Replacements in a minibinder against a Ramlibacter HTH rpiR-type protein

The target was the HTH rpiR-type domain-containing protein from Ramlibacter.

Target sequence: MLDRIRSMGPRLPPAERRVGELALKDPAAFSRWPVSEIAKRSGVSTPTVVRFCRSLGYDGLTDLKERLARMTSTEPPHGR

Starting binder sequence: SNMSEEEIQNRIAEPAAPHGTEAERLIRTGKFKGTIEELKEIVKQKVKREVKINPELADKIVDDLFDDILAAQ

Structure prediction before any mutation:
Amino acid sequence: MLDRIRSMGPRLPPAERRVGELALKDPAAFSRWPVSEIAKRSGVSTPTVVRFCRSLGYDGLTDLKERLARMTSTEPPHGR
Amino acid sequence: SNMSEEEIQNRIAEPAAPHGTEAERLIRTGKFKGTIEELKEIVKQKVKREVKINPELADKIVDDLFDDILAAQ
Repeated sequence: MLDRIRSMGPRLPPAERRVGELALKDPAAFSRWPVSEIAKRSGVSTPTVVRFCRSLGYDGLTDLKERLARMTSTEPPHGR
Repeated sequence: SNMSEEEIQNRIAEPAAPHGTEAERLIRTGKFKGTIEELKEIVKQKVKREVKINPELADKIVDDLFDDILAAQ
């Protein structure tokens, strides 16, 4: 995920790039913040945060936050 | 029961996002016949049709969304 944010960032609209910059700065905190806190800290609207998630290929904020939480914490093994 | 302010914002932001993406595309390509204010009003009505809670907050969220879109132009 972080590599995708880093590689796709220059191609995002400027407001969505600000969301990406926040996510790269503190991924663990980003994964725990509600959409309103992410929007406030990025200086964007809440739909822009959702647009950021969808631009990265995720199915909205819930999907993105679940994936970030798995990346920033110990994940128990699962069957494939 | 009582939805939190955060939950209400999420319920509005999710459907508003794709409408904002399409609006930005129309602005960027010049394919919308009308003013930016007319386009914003259309998006507000679409969002309120899809989300029946807190229409005043929905309007404000769409206003903020358009500020993001227009500041990037």

All structures and binding effects described here were computed, and none was measured.

The first mutant changed binder Gln9, which grazed target Ser36 and Thr46 from helix 1, to Thr. Predicted binding was stronger than for the starting design. Thr9 settled against target Thr46, suggesting that a short, branched side chain fitted there better than a long, flexible one. This mutant became the template, the best design so far and the basis for further replacements.

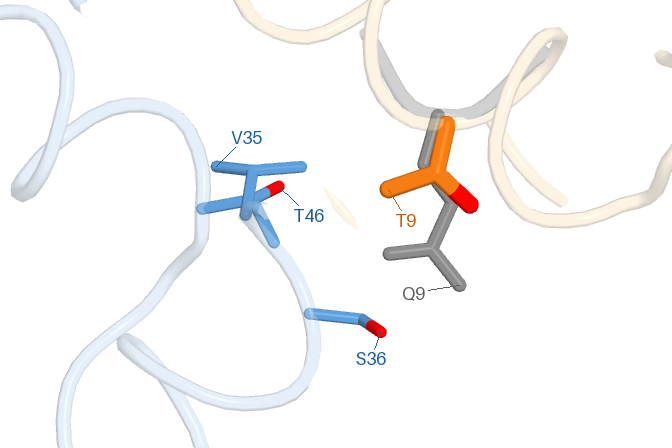
Binder Gln9 to Thr, with the old side chain in gray, the new one in orange, and target Val35, Ser36 and Thr46 in blue. In every panel, a dashed line is a polar contact in that particular model; some don't hold up in repeat predictions, and the text doesn't count them.

In helix 2, binder Ile36, which had no stable contact with the target, was changed to Val. Modelled affinity was left about as it was, and the template was kept. Val36 was equally uninvolved, and a salt bridge between binder Glu24 and target Arg51 disappeared at no evident cost.

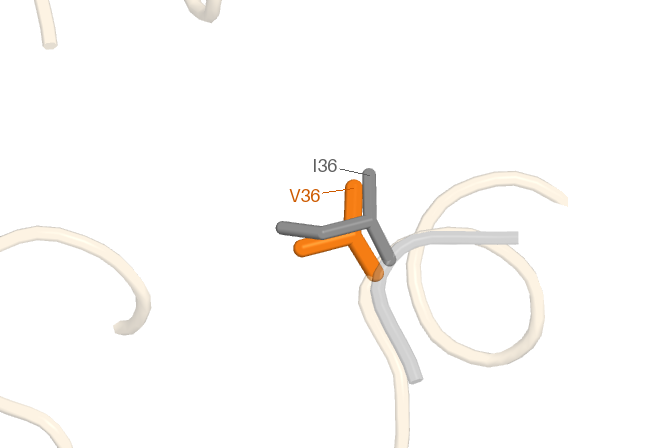
Binder Ile36 to Val, with no target residue near enough to be drawn.

A double mutant combined binder Glu24 to Tyr with Leu65 to Tyr. Glu24 had paired with target Arg51 near the like-charged target Glu16, while Leu65, in helix 3, had rested on target Pro47. In silico, the pair lowered affinity sharply. Both tyrosines lay against target Arg51, and Tyr65 still reached Pro47, but binder Thr21 lost its hydrogen bond to Arg51 and binder Asp64 left target Ser45. The rings may have disrupted these polar contacts, although neither could be blamed individually.

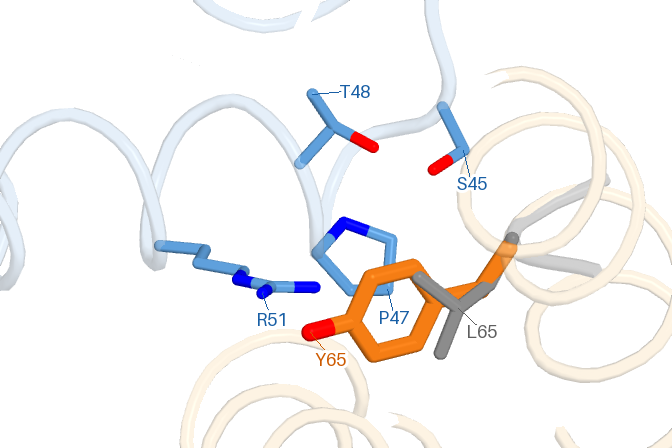
Binder Leu65 to Tyr, with target Ser45, Pro47, Thr48 and Arg51.

Binder Ala16, whose methyl group met target Pro47, was then changed to Arg. All told, this mutant was predicted to bind far more weakly. It could not be placed reliably on the target, so its contacts were unknown. A long, charged side chain probably did not fit the space that alanine had occupied.

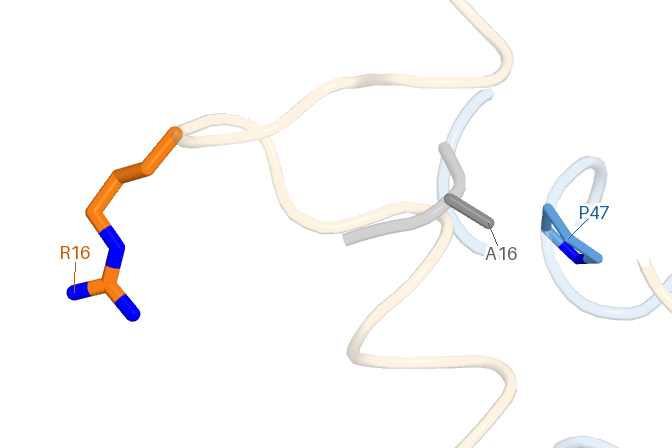
Binder Ala16 to Arg, overlaid on the template's pose beside target Pro47.

Binder Glu6 to Asp was paired with Leu65 to Asp. Glu6 had leaned on target Pro34 and hydrogen-bonded to the backbone of Val35 and Ser36 and to the Ser36 side chain, while Leu65 had touched target Pro47. With both replacements in the binder, computed affinity fell steeply. The binder adopted a different pose, in which Asp65 formed a salt bridge with target Arg51 and Asp6 had no lasting partner. The shorter acid may have been unable to reach the hydrogen bonds of Glu6, but the two effects were not separable.

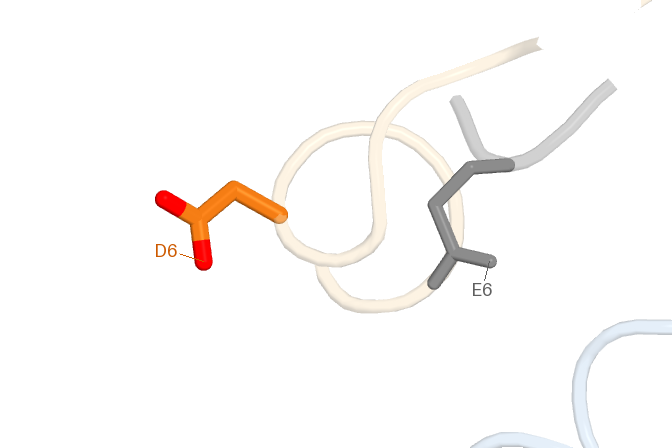
Binder Glu6 to Asp, with the template superimposed on the new pose and no target residue within drawing range.

Another mutant joined binder Glu6 to Met with Ala17 to Tyr, altering the hydrogen-bonding partner of target Val35 and Ser36 and a small residue seated on target Pro47 and Val50. The prediction was for weaker binding. Tyr17 spread across target Pro47, Val50, Arg51 and Arg54, hydrogen-bonding to Arg54. Met6 disengaged and binder Glu5 took over at target Pro34 and Ser36, while binder Thr9, Ala13 and Glu24 each lost a contact. Helix 1 had perhaps shifted at a cost that the new contacts did not repay.

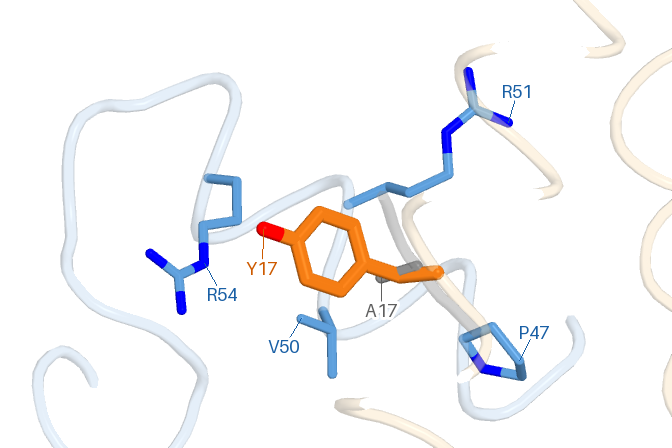
Binder Ala17 to Tyr, with target Pro47, Val50, Arg51 and Arg54.

Binder Ala17 to Leu and Leu65 to Glu together altered two neighbours of target Pro47, the former also touching Val50. Binding appeared much weaker in the model than for the template. The pose changed, leaving Leu17 without a persistent contact and Glu65 paired with target Arg51. That salt bridge apparently could not make up for the lost fit around Pro47.

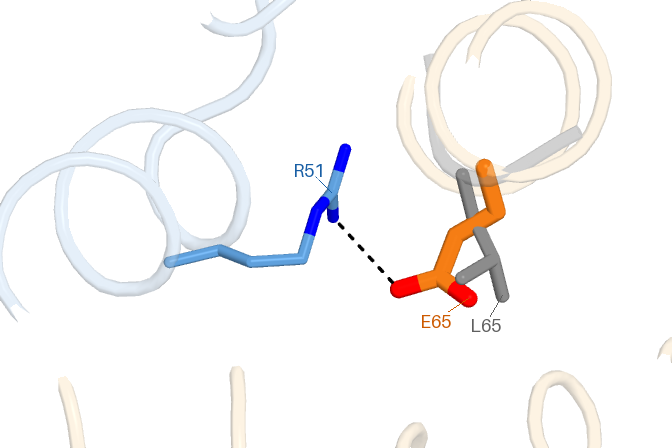
Binder Leu65 to Glu beside target Arg51, with the template superimposed on the new pose.

Binder Thr21, hydrogen-bonded to target Arg51, was changed to Asp. This left predicted affinity essentially unchanged, and the template stood. Asp21 formed salt bridges with target Arg51 and Arg54, and binder Pro18 met Arg54, but binder Glu14 and Glu24 lost their own bridges to these arginines. The likely result was an exchange of partners with no net gain.

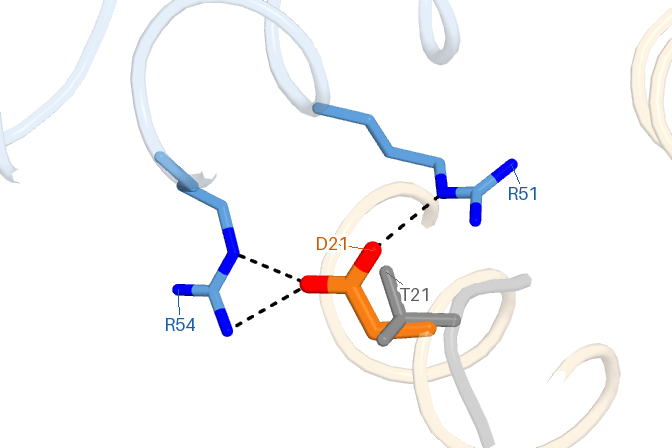
Binder Thr21 to Asp, with target Arg51 and Arg54.

In helix 3, binder Ile69, which only brushed target Arg51, was changed to Trp. The calculation indicated a large drop in affinity. Trp69 made similarly marginal contact, while binder Asp68 moved against target Ser45 and away from target Ala15. The bulky ring may have disturbed its neighbour, but these small changes did not explain so large a loss.

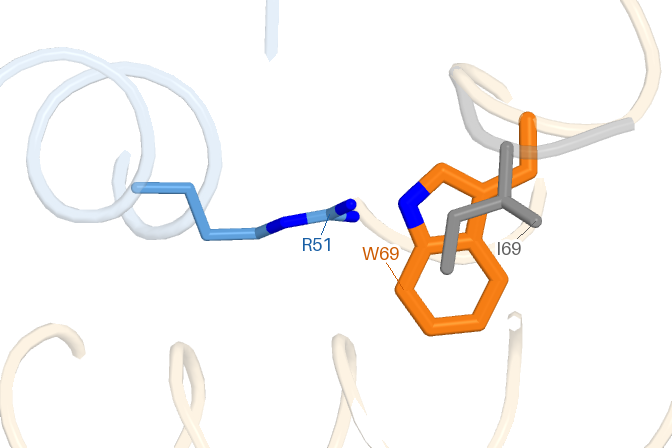
Binder Ile69 to Trp, with target Arg51.

Binder Glu24 to Pro was combined with Asp68 to Thr. Glu24 had bridged to target Arg51, and Asp68 had sat against target Ala15 and Val44 while hydrogen-bonding to Thr48 and to both the backbone and side chain of Ser45. Overall, the mutant was expected to bind much more weakly. No dependable pose emerged. Proline could have distorted helix 1, threonine could have failed to reproduce the carboxylate's hydrogen bonds, or both.

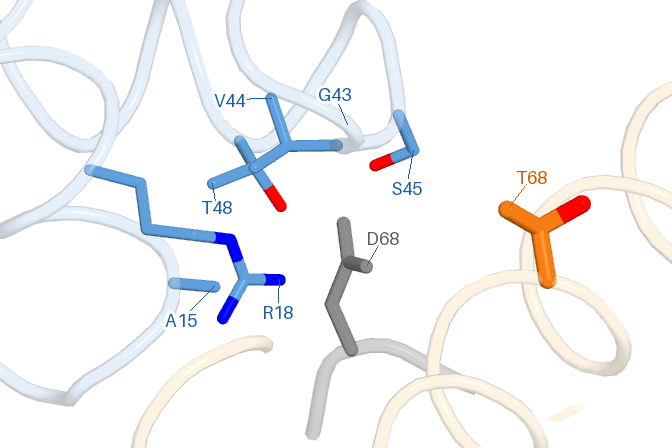
Binder Asp68 to Thr, overlaid on the template's pose with target Ala15, Arg18, Gly43, Val44, Ser45 and Thr48.

The next mutant carried binder Glu14 to Gly and Lys52 to Gly. Glu14 had contacted target Val50 and paired with Arg54, whereas Lys52 lay in a loop with no regular target contact. When both glycines were introduced, predicted affinity held, and the template was retained. Gly14 scarcely reached target Val50 and Gly52 remained uninvolved, suggesting that the Glu14 side chain was dispensable.

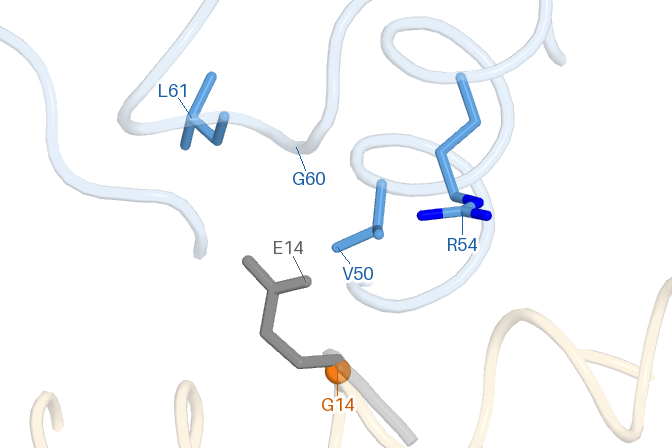
Binder Glu14 to Gly, with target Val50, Arg54, Gly60 and Leu61.

Binder Glu6 to Met was also tried with Thr21 to Gln, the original residues having hydrogen-bonded to target Val35 and Ser36 and to target Arg51, respectively. The computed verdict was far weaker binding. Met6 touched target Pro34 but formed no hydrogen bonds, while Gln21 bonded to target Arg54, Ser55 and the Arg51 backbone. Binder Pro18 and Leu65 gained contacts with the arginines, but binder Glu14 and Glu24 lost their salt bridges and Asp64 left target Ser45. The gains plausibly failed to offset the losses, including those at position 6.

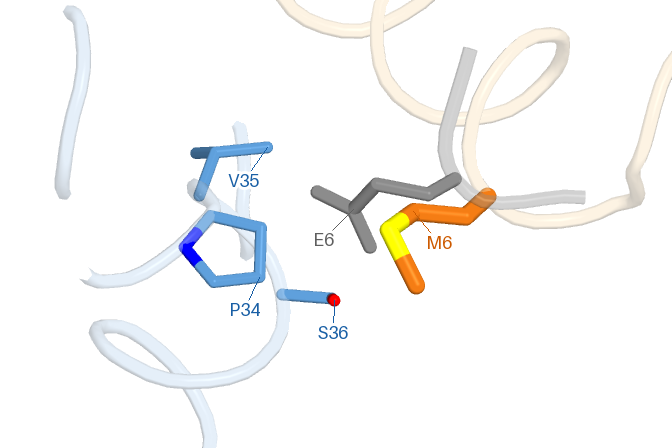
Binder Glu6 to Met, with target Pro34, Val35 and Ser36.

Binder Glu6 to Lys and Glu14 to Tyr replaced one acid facing target Pro34, Val35 and Ser36 and another facing target Val50 and Arg54. Modelled binding strength was far below that of the template. Tyr14 lay against target Val50 and Gly60 and bonded to the backbone of target Leu61. Lys6 found no stable partner, binder Glu5 bonded to target Ser36, and binder Thr9 slid from target Thr46 to Val35. Lysine's inability to accept the hydrogen bonds made by glutamate may have contributed.

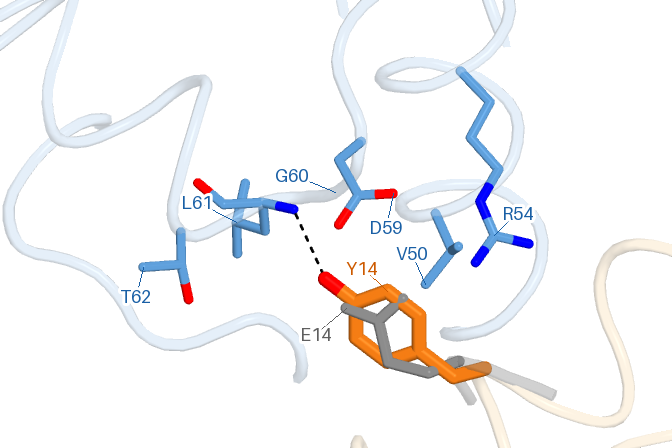
Binder Glu14 to Tyr, with target Val50, Arg54, Asp59, Gly60, Leu61 and Thr62.

Binder Glu24 to Asp and Asp68 to Glu changed the lengths of the acid paired with target Arg51 and the acid bonded to target Ser45 and Thr48. Expected affinity stayed much the same, and the template did not change. Asp24 kept the salt bridge and Glu68 the hydrogen bonds, although binder Ala13, Asp64 and Ala72 each lost a contact. Side-chain length seemed to matter little here when the carboxylates were preserved.

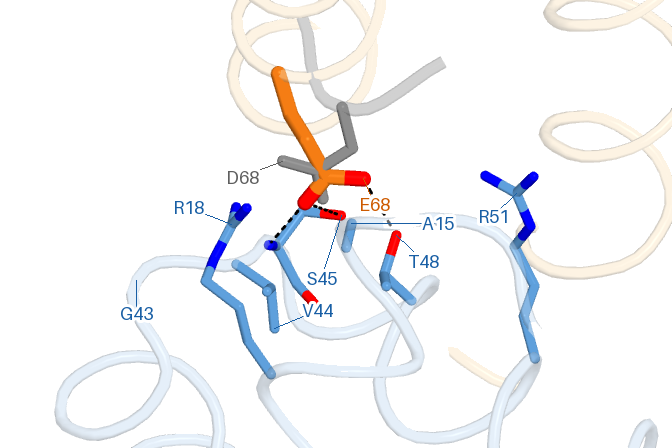
Binder Asp68 to Glu, with target Ala15, Arg18, Gly43, Val44, Ser45, Thr48 and Arg51.

Binder Pro15 to Arg was combined with Leu65 to Asp. Pro15, in helix 1, had made no sustained contact, and Leu65 had rested on target Pro47. In silico, affinity rose, and this mutant became the template. Arg15 did not engage the target, whereas Asp65 kept the Pro47 contact, hydrogen-bonded to target Ser45 and formed a salt bridge with target Arg51. That arginine also bonded to the backbone of binder Ala17, releasing binder Thr21 and Glu24, and binder Glu14 lost its bridge to target Arg54. Aspartate may have suited these polar surroundings, and removing proline may have steadied the helix. Neither could take sole credit, and the poor result for Asp65 alongside Asp6 showed that the accompanying replacement mattered.

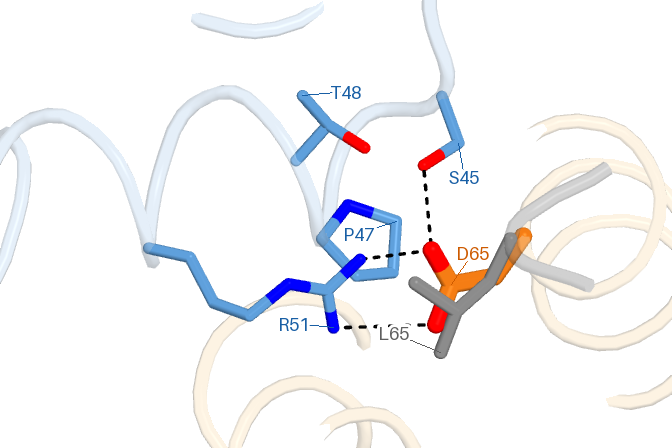
Binder Leu65 to Asp, with target Ser45, Pro47, Thr48 and Arg51.

On the new template, binder Asp64, which lay against target Ser45, was changed to Glu. On balance, the mutant was predicted to bind about as well, and it was not carried forward. Glu64 only skimmed Ser45, implying that this contact contributed little.

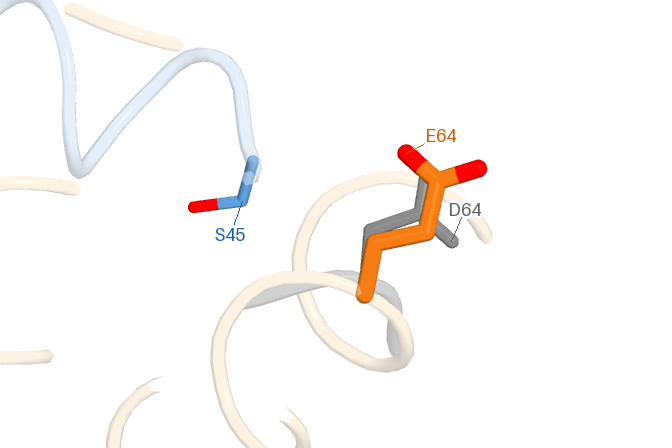
Binder Asp64 to Glu, with target Ser45.

Binder Glu6 to Ala and Asp65 to Asn neutralised the acid at target Pro34, Val35 and Ser36 and the acid at target Ser45, Pro47 and Arg51. With both in place, computed affinity fell. Ala6 retained only a faint contact with Pro34. Asn65 stayed on Pro47 but lost Ser45 and held Arg51 through a hydrogen bond instead of a salt bridge, while that arginine returned from binder Ala17 to Thr21. Weaker polar contacts at either site could have accounted for the decline.

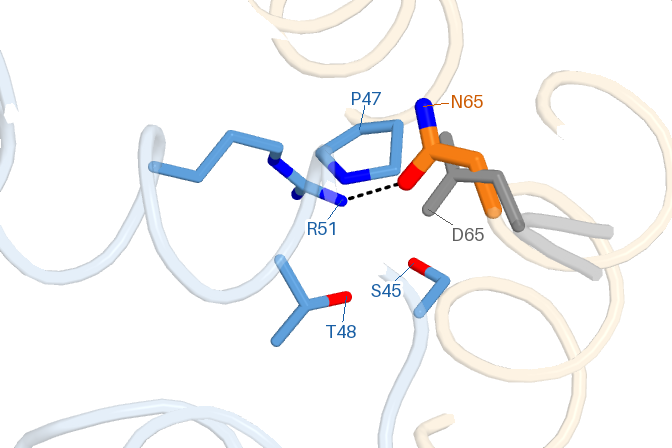
Binder Asp65 to Asn, with target Ser45, Pro47, Thr48 and Arg51.

Binder Ala17, which touched target Pro47 and Val50 and bonded to Arg51 through its own backbone, was changed to Val. The prediction showed no appreciable difference, so the template remained. Val17 preserved these contacts and also leaned on target Arg51 and Arg54, and binder Thr21 regained its bond to Arg51. There seemed to be room for a slightly larger side chain, but no benefit from it.

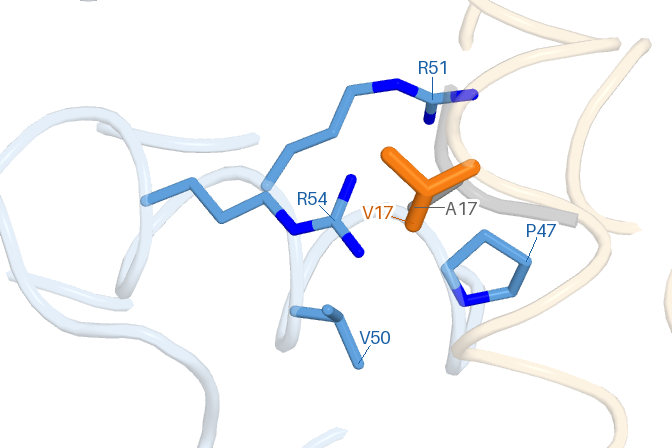
Binder Ala17 to Val, with target Pro47, Val50, Arg51 and Arg54.

The best design overall carried Gln9 to Thr, Pro15 to Arg and Leu65 to Asp. It was predicted to bind more strongly than the starting design, and its interface was modelled with confidence.

Final binder sequence: SNMSEEEITNRIAERAAPHGTEAERLIRTGKFKGTIEELKEIVKQKVKREVKINPELADKIVDDDFDDILAAQ

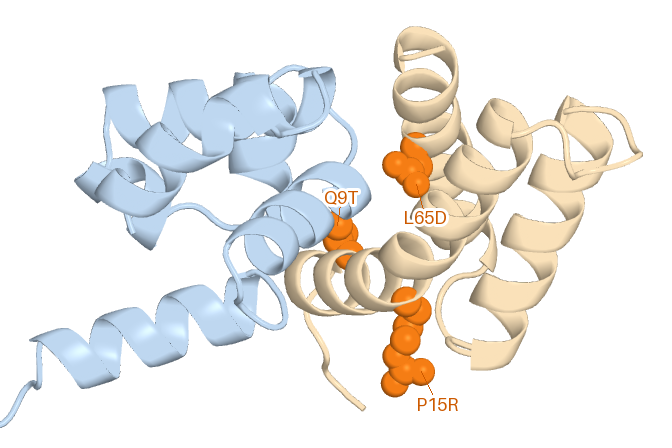
The whole final complex, with the target in pale blue, the binder in pale orange and the side chains that differ from the start as orange spheres.

Taken together, the predictions favoured a compact nonpolar centre flanked by acids, presented by binder helices 1 and 3. Binder Ala13, Ala16, Ala17 and Ile61 surrounded target Pro47. Small side chains were preferred at binder positions 16 and 17, with valine tolerated at 17, and threonine was preferred to glutamine at position 9, against target Thr46. Binder Asn10 contacted target Val35 and Thr62 but was never varied.

Among the binder's acids, the predictions favoured glutamate at position 6, facing target Val35 and Ser36, and either aspartate or glutamate at 68, facing target Ser45 and Thr48. Every mutant lacking these fared worse, although each also carried a second replacement. Aspartate at binder position 65, between target Ser45 and Arg51, was favoured in a design that kept Glu6 and had arginine in place of Pro15.

The predictions argued most directly against arginine at binder position 16 and tryptophan at 69. Double mutants also cast doubt on tyrosine or leucine at 17, tyrosine at 65, and tyrosine or proline at 24. Merely trading salt bridges around target Arg51 and Arg54, or adding contacts with them from position 17 or 21, brought no predicted gain.